Researcher: The surface this antibody Fv covers is a stretch of strand, the loops near it and an acidic helix face on a bacterial HicB-like antitoxin domain-containing protein.

The target is: MKYPIAIEPGNDTTAWGVVAPDLPGCFSAADNGIDEAIENAKEAIALWIEEAIANGEIIPKPSSITDLQMTGEYDGWIWAIAEVDPALIDDTTERVNITLPRRILALLDQRAKSAGESRSGYIAQMTLTH

The starting binder is: VH: QVQLQESGPGLVKPSETLSLTCTVSGFSGSIPNIHWVRQAPGKGLEWLGVIAGGSGAKYNTPFTSRLTISVDTSKNQFSLKLSSVTAADTAVYYCARQYNSYLLHWGQGTLVTVSS VL: EIVLTQSPDFQSVTPKEKVTITCRASQSVRQYLHWYQQKPDQSPKLLIKHTSELHSGIPSRFSGSGSGTDFTLTINSLEAEDAATYYCQQGHSFPFTFGQGTKLEIK

Co-folded model of the target and the binder:
């Protein structure tokens, strides 16, 4: 998915500031120029979406840059597009094959059972809490 | 289980720098955006600024010349420095964790008094 | 900057009455208007997010409505523990801003 981002140019004393207007509160910044600002914005967008999914909230669809510019709120800012991996917003189940040392697999299964989870459920739980 | 705790001196002399720390725990994943909000005695809430967990900050316009918000990611510690303070800067100072566009987890607040 | 104006500034209320607090934004904040309750010597507590979504653990007597620039917090059948100061906050754009607050007291 691709979200418009508005970038406030930095200088010797101020960082590059970035917002994603479709994702209210999505803010990031960079000290070392626009390329870093764009990369940090991708991470901020991913985090915003992850939190929205965790709370069962609707993910806003991207607007066009033209529509966002018409608000006048970001006059003089630089516009770009930040692409976010669709896999971060896709809760559909995918089968995967993994190989683990036999001792680690036994420990995994023991911990999953103690938590009342399947093997796959426990792996997902660990990923979300770590 | 997210917890925020403000700390710092309760008394600061006029013209000096107010310095506070917010320690954040109980979150998973990337370091969250942390906001600073203050409240003068008997007054309303005033938003000061926000810092992304990586490094950049955005400040409310009246404070851009005096306010610095920073983070030490190795300690999950967020710092606020407000220079050239006056009695008007006397307030309870809060840090708060952002969720989407609202502030869900707040610290308990710390009173800073600016007095000779 | 988006200015939020609450009304009233203060209200003395009788238990079990319906209470209505308004918040008007100087420009559209879409649905990104949130409500907080603050009791004396406590941190603000989120009540309602995104105009009308009741936060987990908040009693159902609280509700929110509105859109764009005009928003309302309603307390159906006020209880004594609801005596507090209430703030609206917009998260539509930076800087985040708060209303000036509405203090509710029990008669």
């Amino acid at each position: 998915m691709k979200y418009p981002i508005a970038i406030e140019p930095g200088n010797d004393t101020t960082a590059w500031g970035v917002v994603a207007p479709d994702l209210p509160g999505c803010f990031s910044a960079a000290d070392n120029g626009i390329d870093e600002a764009i990369e940090n914005a991708k991470e901020a967008i991913a985090l915003w979406i992850e939190e929205a999914i965790a709370n069962g909230e609707i993910i806003p669809k991207p607007s066009s840059i033209t529509d966002l510019q018409m608000t006048g709120e970001y006059d003089g800012w630089i516009w770009a597009i930040a692409e976010v991996d669709p896999a971060l917003i896709d809760d559909t189940t995918e089968r995967v094959n993994i190989t683990l040392p036999r001792r680690i697999l036994a420990l995994l299964d023991q911990r999953a059972k103690s938590a009342g989870e399947s093997r796959s459920g426990y792996i997902a739980q660990m990923t979300l809490t770590h | 289980q997210v917890q925020l705790q403000e700390s710092g001196p309760g008394l600061v002399k006029p013209s000096e720098t107010l310095s506070l720390t917010c320690t954040v725990s109980g979150f998973s994943g990337s370091i969250p955006n942390i906001h600073w909000v203050r409240q003068a005695p008997g007054k309303g809430l005033e938003w000061l600024g926000v810092i992304a967990g990586g490094s950049g900050a955005k400040y409310n316009t009246p404070f851009t010349s005096r306010l610095t918000i920073s983070v030490d990611t190795s300690k999950n510690q967020f710092s606020l420095k407000l220079s050239s303070v006056t009695a008007a800067d006397t307030a309870v100072y809060y840090c708060a964790r952002q969720y989407n566009s609202y502030l869900l987890h707040w610290g308990q607040g710390t009173l800073v008094t600016v007095s000779s | 900057e988006i200015v939020l104006t609450q009304s009233p500034d203060f209200q003395s209320v009788t238990p079990k009455e319906k209470v209505t607090i308004t918040c008007r934004a100087s420009q559209s904040v879409r649905q990104y208007l949130h409500w907080y309750q603050q009791k004396p010597d406590q941190s603000p507590k989120l009540l309602i997010k995104h105009t009308s979504e009741l936060h987990s653990g908040i009693p159902s007597r609280f509700s929110g409505s509105g859109s764009g620039t005009d928003f309302t917090l309603t307390i159906n059948s006020l209880e004594a523990e609801d005596a507090a100061t209430y703030y609206c906050q917009q998260g539509h754009s930076f800087p985040f801003t708060f209303g000036q607050g509405t203090k509710l007291e029990i008669k």

How do they meet?

Modeller: The structures and outcomes are all computed, with no affinity measurements behind them. Numbering runs sequentially along each chain, without an antibody scheme. Heavy-chain CDR2 and light-chain CDR3 gather around target Phe27, while heavy-chain CDR3 reaches target Pro24, Gly25, Trp48, Glu51 and Glu57. This starting design is the current lead.

Researcher: Does heavy-chain glycine 56 to alanine favour or disfavour binding?

Modeller: It is predicted to disfavour binding, so the lead stands. This CDR2 glycine lies lightly against target Phe27 and Ala29, and with alanine no reliable binding arrangement emerges. The loop may need glycine's backbone freedom, or lack room for a methyl group.

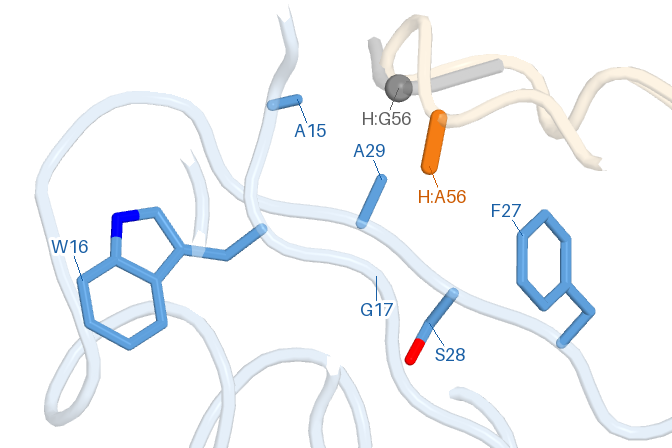
Heavy-chain glycine 56 to alanine, with the old residue gray, the new one orange and target residues, including Phe27 and Ala29, blue. Throughout, dashed lines are the polar contacts of just the one model drawn; the text counts only contacts that most of the models share.

Researcher: Suppose heavy-chain serine 101 to leucine is introduced. What happens?

Modeller: Predicted binding weakens greatly, and serine stays. From CDR3 it rests against target Pro24, whereas the leucine design cannot be placed with confidence. The spot is probably too tight for a large, branched side chain.

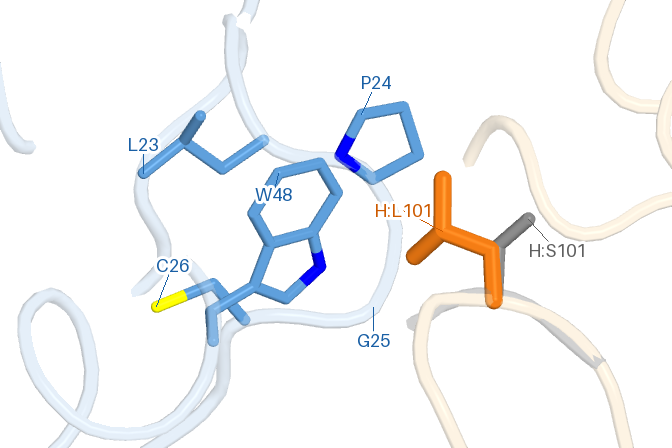
Heavy-chain serine 101 to leucine, laid onto the earlier design's pose, near target Pro24, Gly25 and Trp48.

Researcher: Does heavy-chain asparagine 100 to glutamine impair binding?

Modeller: No, modelled binding is about the same, and the lead is unchanged. Either amide in CDR3 sits against target Trp48. Heavy-chain residues 100 and 102 lose their hydrogen bonds to target Glu57, but heavy-chain Tyr99 gains packing with target Glu51 and a hydrogen bond to Asn55, which may compensate.

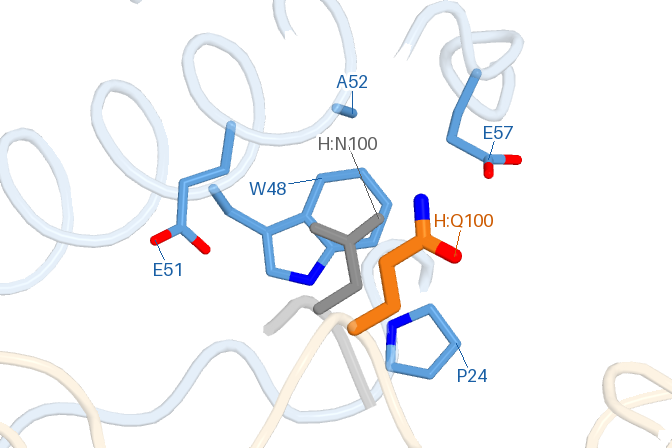
Heavy-chain asparagine 100 to glutamine, near target Trp48, Glu51 and Glu57.

Researcher: Is heavy-chain alanine 57 to proline favourable or unfavourable?

Modeller: It is strongly unfavourable in the prediction, and is dropped. The CDR2 alanine only grazes target Phe27, yet proline leaves no convincing complex. Proline restricts the backbone and removes an amide hydrogen, so it may distort the loop.

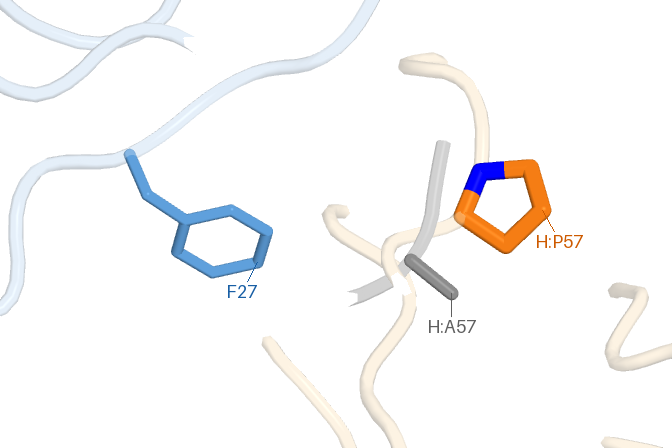
Heavy-chain alanine 57 to proline, beside target Phe27.

Researcher: What would heavy-chain serine 30 to arginine do?

Modeller: Binding is expected to improve greatly, and this design becomes the current lead. The CDR1 serine hydrogen-bonds to target Glu43. Arginine forms salt bridges with both Glu43 and Glu50 and lies along Ala46 and Leu47 on the same target helix. Its long stem and positive tip seem well matched to acids two turns apart, apparently outweighing a lost salt bridge between heavy-chain Lys58 and target Glu8.

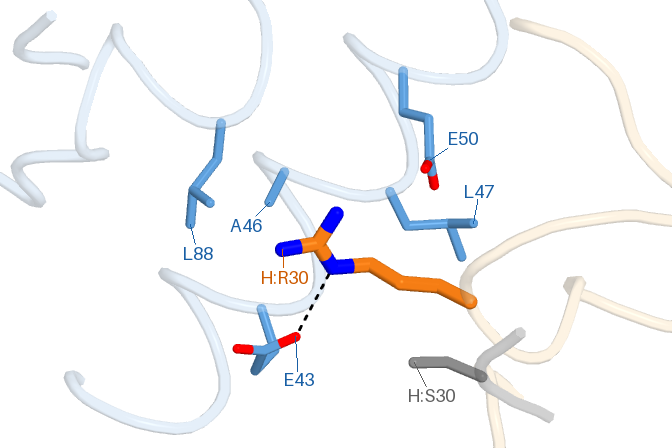
Heavy-chain serine 30 to arginine, with target Glu43, Ala46, Leu47 and Glu50.

Researcher: Does light-chain phenylalanine 94 to leucine impair binding?

Modeller: No, it greatly improves predicted binding, and joins heavy-chain Arg30 in the lead. In light-chain CDR3, phenylalanine contacts target Gly25 and Phe27, while leucine keeps only Phe27, and the binder shifts. Heavy-chain Arg30 adds packing against target Glu50, and heavy-chain Lys58 regains target Glu8 and hydrogen-bonds to the backbone of target Ala15. Heavy-chain Val50, Ala52 and Lys58 lose their packing with target Phe27. The smaller side chain may let the whole Fv settle better.

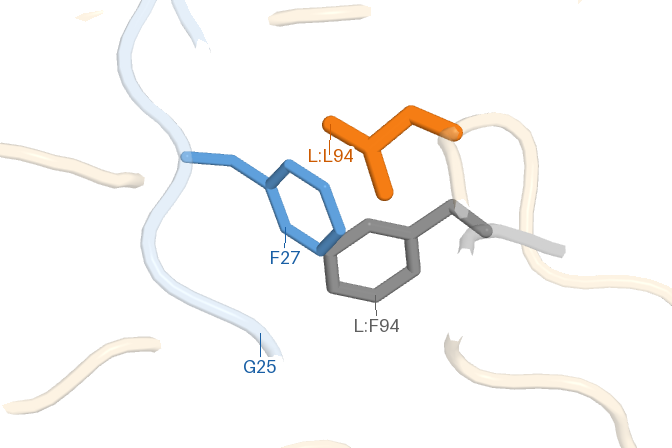
Light-chain phenylalanine 94 to leucine, beside target Gly25 and Phe27.

Researcher: Does heavy-chain asparagine 33 to tryptophan favour or disfavour binding?

Modeller: It does neither in the prediction, so asparagine stays. That CDR1 residue just brushes target Gly25 and Leu47. Tryptophan presses against target Cys26, Ala44, Leu47 and Trp48 and hydrogen-bonds to the Phe27 backbone. However, heavy-chain Arg30 loses its packing with target Glu50 and a hydrogen bond to the backbone of target Leu88, so the gains and losses may cancel.

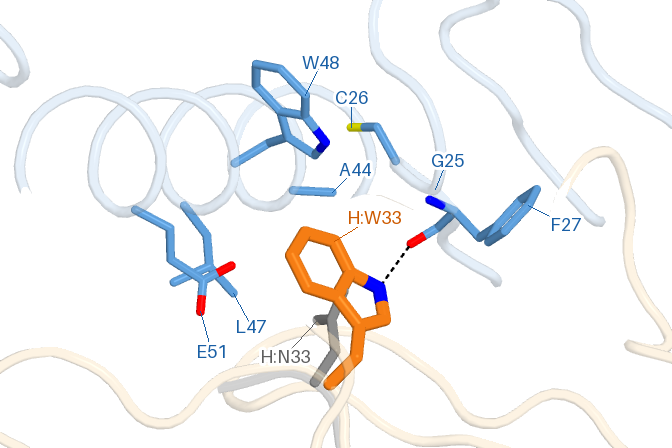
Heavy-chain asparagine 33 to tryptophan, among target Cys26, Phe27, Ala44, Leu47 and Trp48.

Researcher: Suppose the substitution is heavy-chain alanine 52 to phenylalanine. What follows?

Modeller: Computed binding improves, and the lead takes it on. Alanine in CDR2 scarcely reaches target Phe27, Ser28 and Ala29, while the ring lies against all three. It plausibly fills a gap over the strand, although heavy-chain Lys58 again loses its salt bridge to target Glu8.

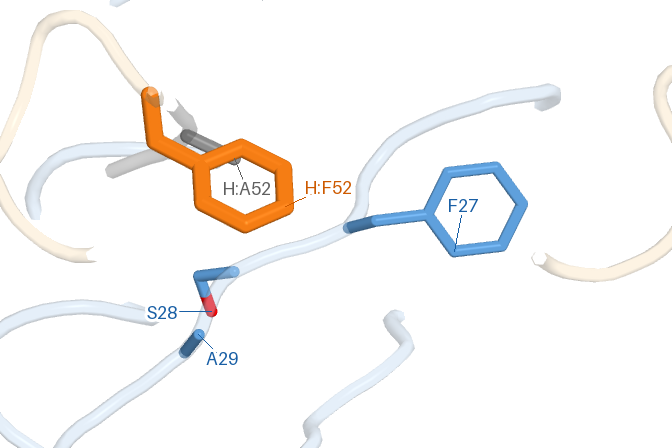
Heavy-chain alanine 52 to phenylalanine, with target Phe27, Ser28 and Ala29.

Researcher: Is binding impaired by heavy-chain alanine 57 to tryptophan?

Modeller: No, it is predicted to stay about level, and alanine is retained. Alanine now skims target Ala15 and Ala29, and tryptophan only skims Ala29 and Asp31. Heavy-chain Lys58 loses its hold on target Ala15 and Ala29 at no evident cost. Since bulk is tolerated in this lead, proline's earlier effect more likely reflects backbone geometry than size.

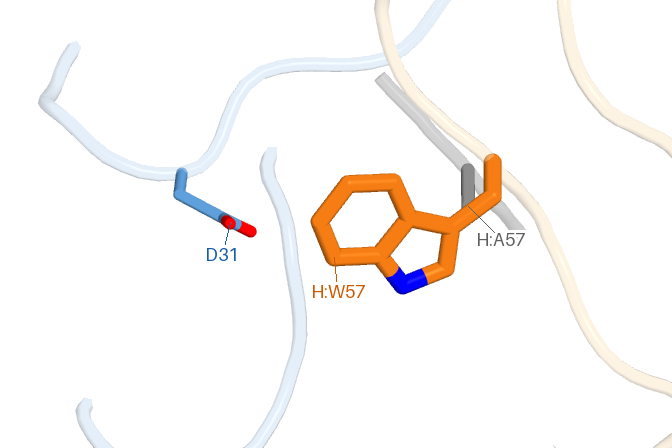
Heavy-chain alanine 57 to tryptophan, near target Asp31.

Researcher: Does light-chain serine 93 to arginine work for or against binding?

Modeller: Neither, as modelled, and the lead stands. This CDR3 serine has only slight contact with target Phe27. Arginine hydrogen-bonds to the backbone of target Glu73 and leans on Tyr74. The contacts do not explain why that brings no benefit.

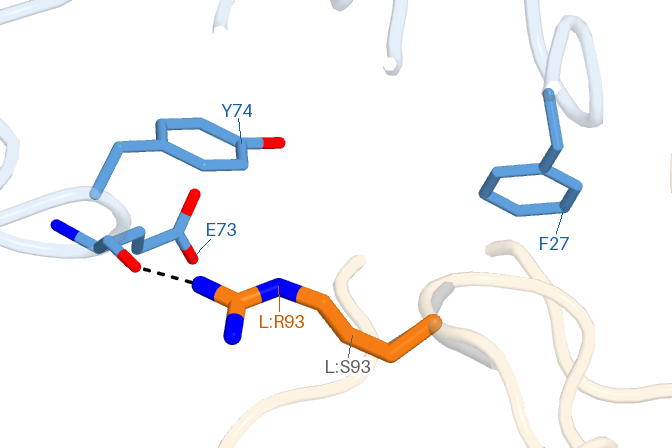
Light-chain serine 93 to arginine, with target Phe27, Glu73 and Tyr74.

Researcher: What happens if light-chain arginine 30 to aspartate is introduced?

Modeller: Little change in binding is expected, and arginine stays. A CDR1 salt bridge with target Glu73 gives way to two negative charges close together. That would usually be costly, so water may screen this pair, or the target loop may adjust.

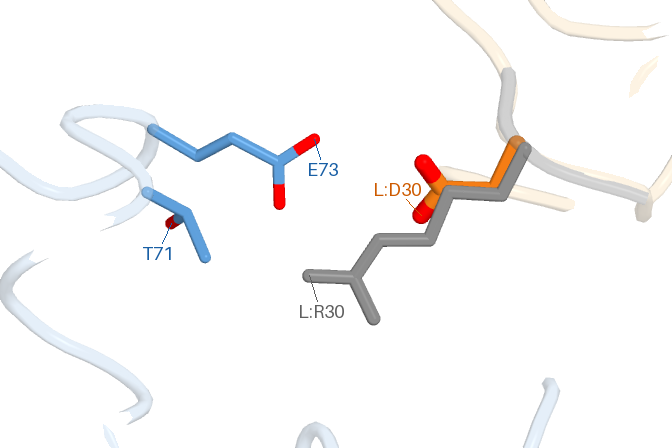
Light-chain arginine 30 to aspartate, near target Thr71 and Glu73.

Researcher: Does heavy-chain asparagine 100 to glutamine impair binding in the current lead?

Modeller: No, predicted binding is again left intact, and the substitution is not adopted. Asparagine now makes only glancing contact with target Pro24, Gly25 and Trp48. The longer glutamine packs against target Trp48 and hydrogen-bonds to Glu57, perhaps gaining only enough to pay for ordering a more flexible side chain.

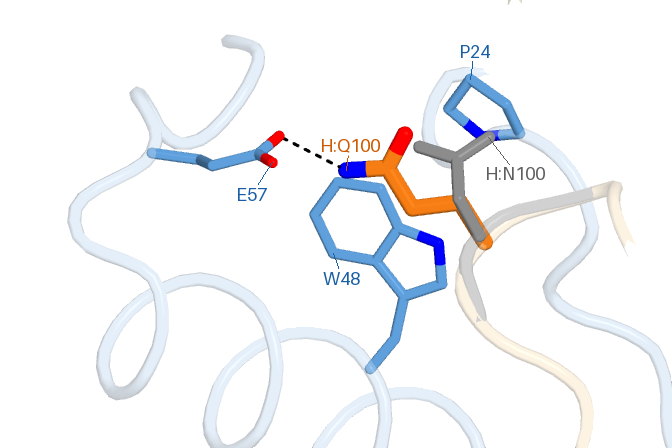
Heavy-chain asparagine 100 to glutamine, with target Pro24, Trp48 and Glu57.

Researcher: Does heavy-chain glycine 29 to isoleucine favour or disfavour binding?

Modeller: The prediction says neither, so glycine remains. In CDR1 it hardly meets target Glu50 and Leu128. Isoleucine packs against both and against target Asp91, while heavy-chain Ser55 gains a hydrogen bond to target Asn40. Loop strain from replacing glycine could offset these additions.

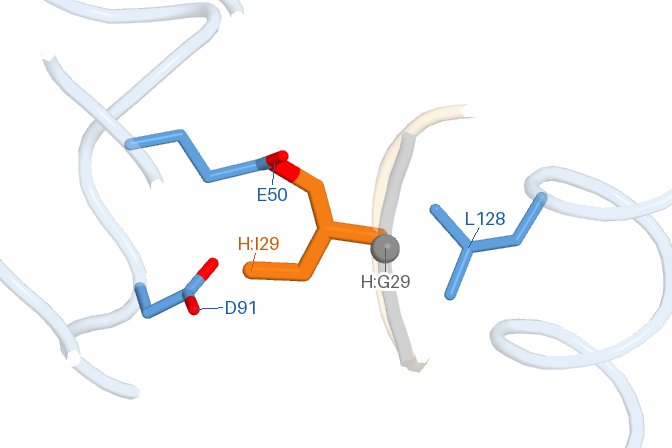
Heavy-chain glycine 29 to isoleucine, among target Glu50, Asp91 and Leu128.

Researcher: Suppose heavy-chain serine 55 to glutamine is made. How does binding respond?

Modeller: It is expected to change very little, and serine is kept. Both side chains sit in CDR2 at the fringe of target Ala29 and Asn40, so the extra length appears to find no useful partner.

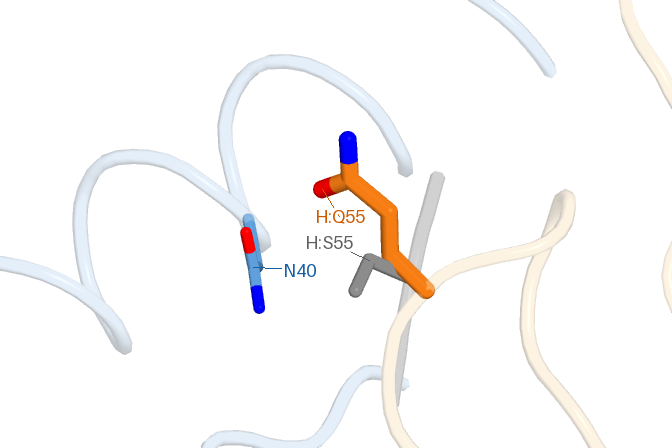
Heavy-chain serine 55 to glutamine, near target Asn40.

Researcher: Which design ranks highest overall?

Modeller: The one combining heavy-chain serine 30 to arginine, light-chain phenylalanine 94 to leucine and heavy-chain alanine 52 to phenylalanine. It is predicted to bind far better than the start, with a confidently modelled interface.

Its sequence is: VH: QVQLQESGPGLVKPSETLSLTCTVSGFSGRIPNIHWVRQAPGKGLEWLGVIFGGSGAKYNTPFTSRLTISVDTSKNQFSLKLSSVTAADTAVYYCARQYNSYLLHWGQGTLVTVSS VL: EIVLTQSPDFQSVTPKEKVTITCRASQSVRQYLHWYQQKPDQSPKLLIKHTSELHSGIPSRFSGSGSGTDFTLTINSLEAEDAATYYCQQGHSLPFTFGQGTKLEIK

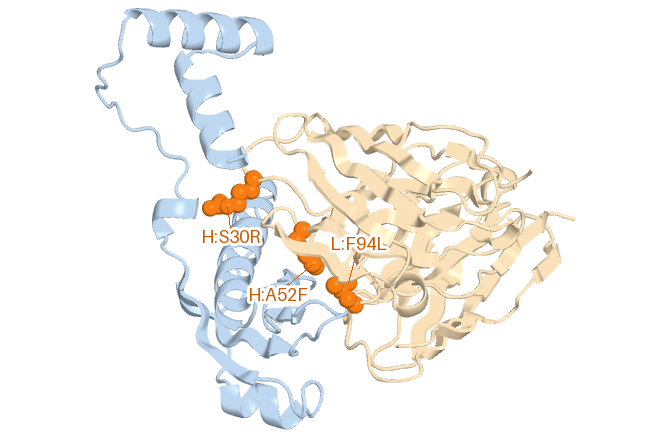
The whole final complex, with the target pale blue, the binder pale orange and the side chains that differ from the start as orange spheres.

Researcher: What does this target want from a binder?

Modeller: The predictions favour a long, positive side chain at heavy-chain 30 to span target Glu43 and Glu50. Around target Phe27, they favour an aromatic ring at heavy-chain 52 and a medium-sized hydrophobic residue at light-chain 94. The best design also uses heavy-chain Arg97 to pair with target Glu51, heavy-chain Gln98 to bond to the target Gly25 backbone, and heavy-chain Tyr99 to engage target Asn55 and Glu57, though no substitution tests these.

They favour keeping the small serine at heavy-chain 101 against target Pro24, keeping glycine at heavy-chain 56 and avoiding proline at heavy-chain 57. Extra contact alone is not enough, since larger residues at heavy-chain 29, 33 and 100 or light-chain 93 can touch more of the target without improving predicted binding.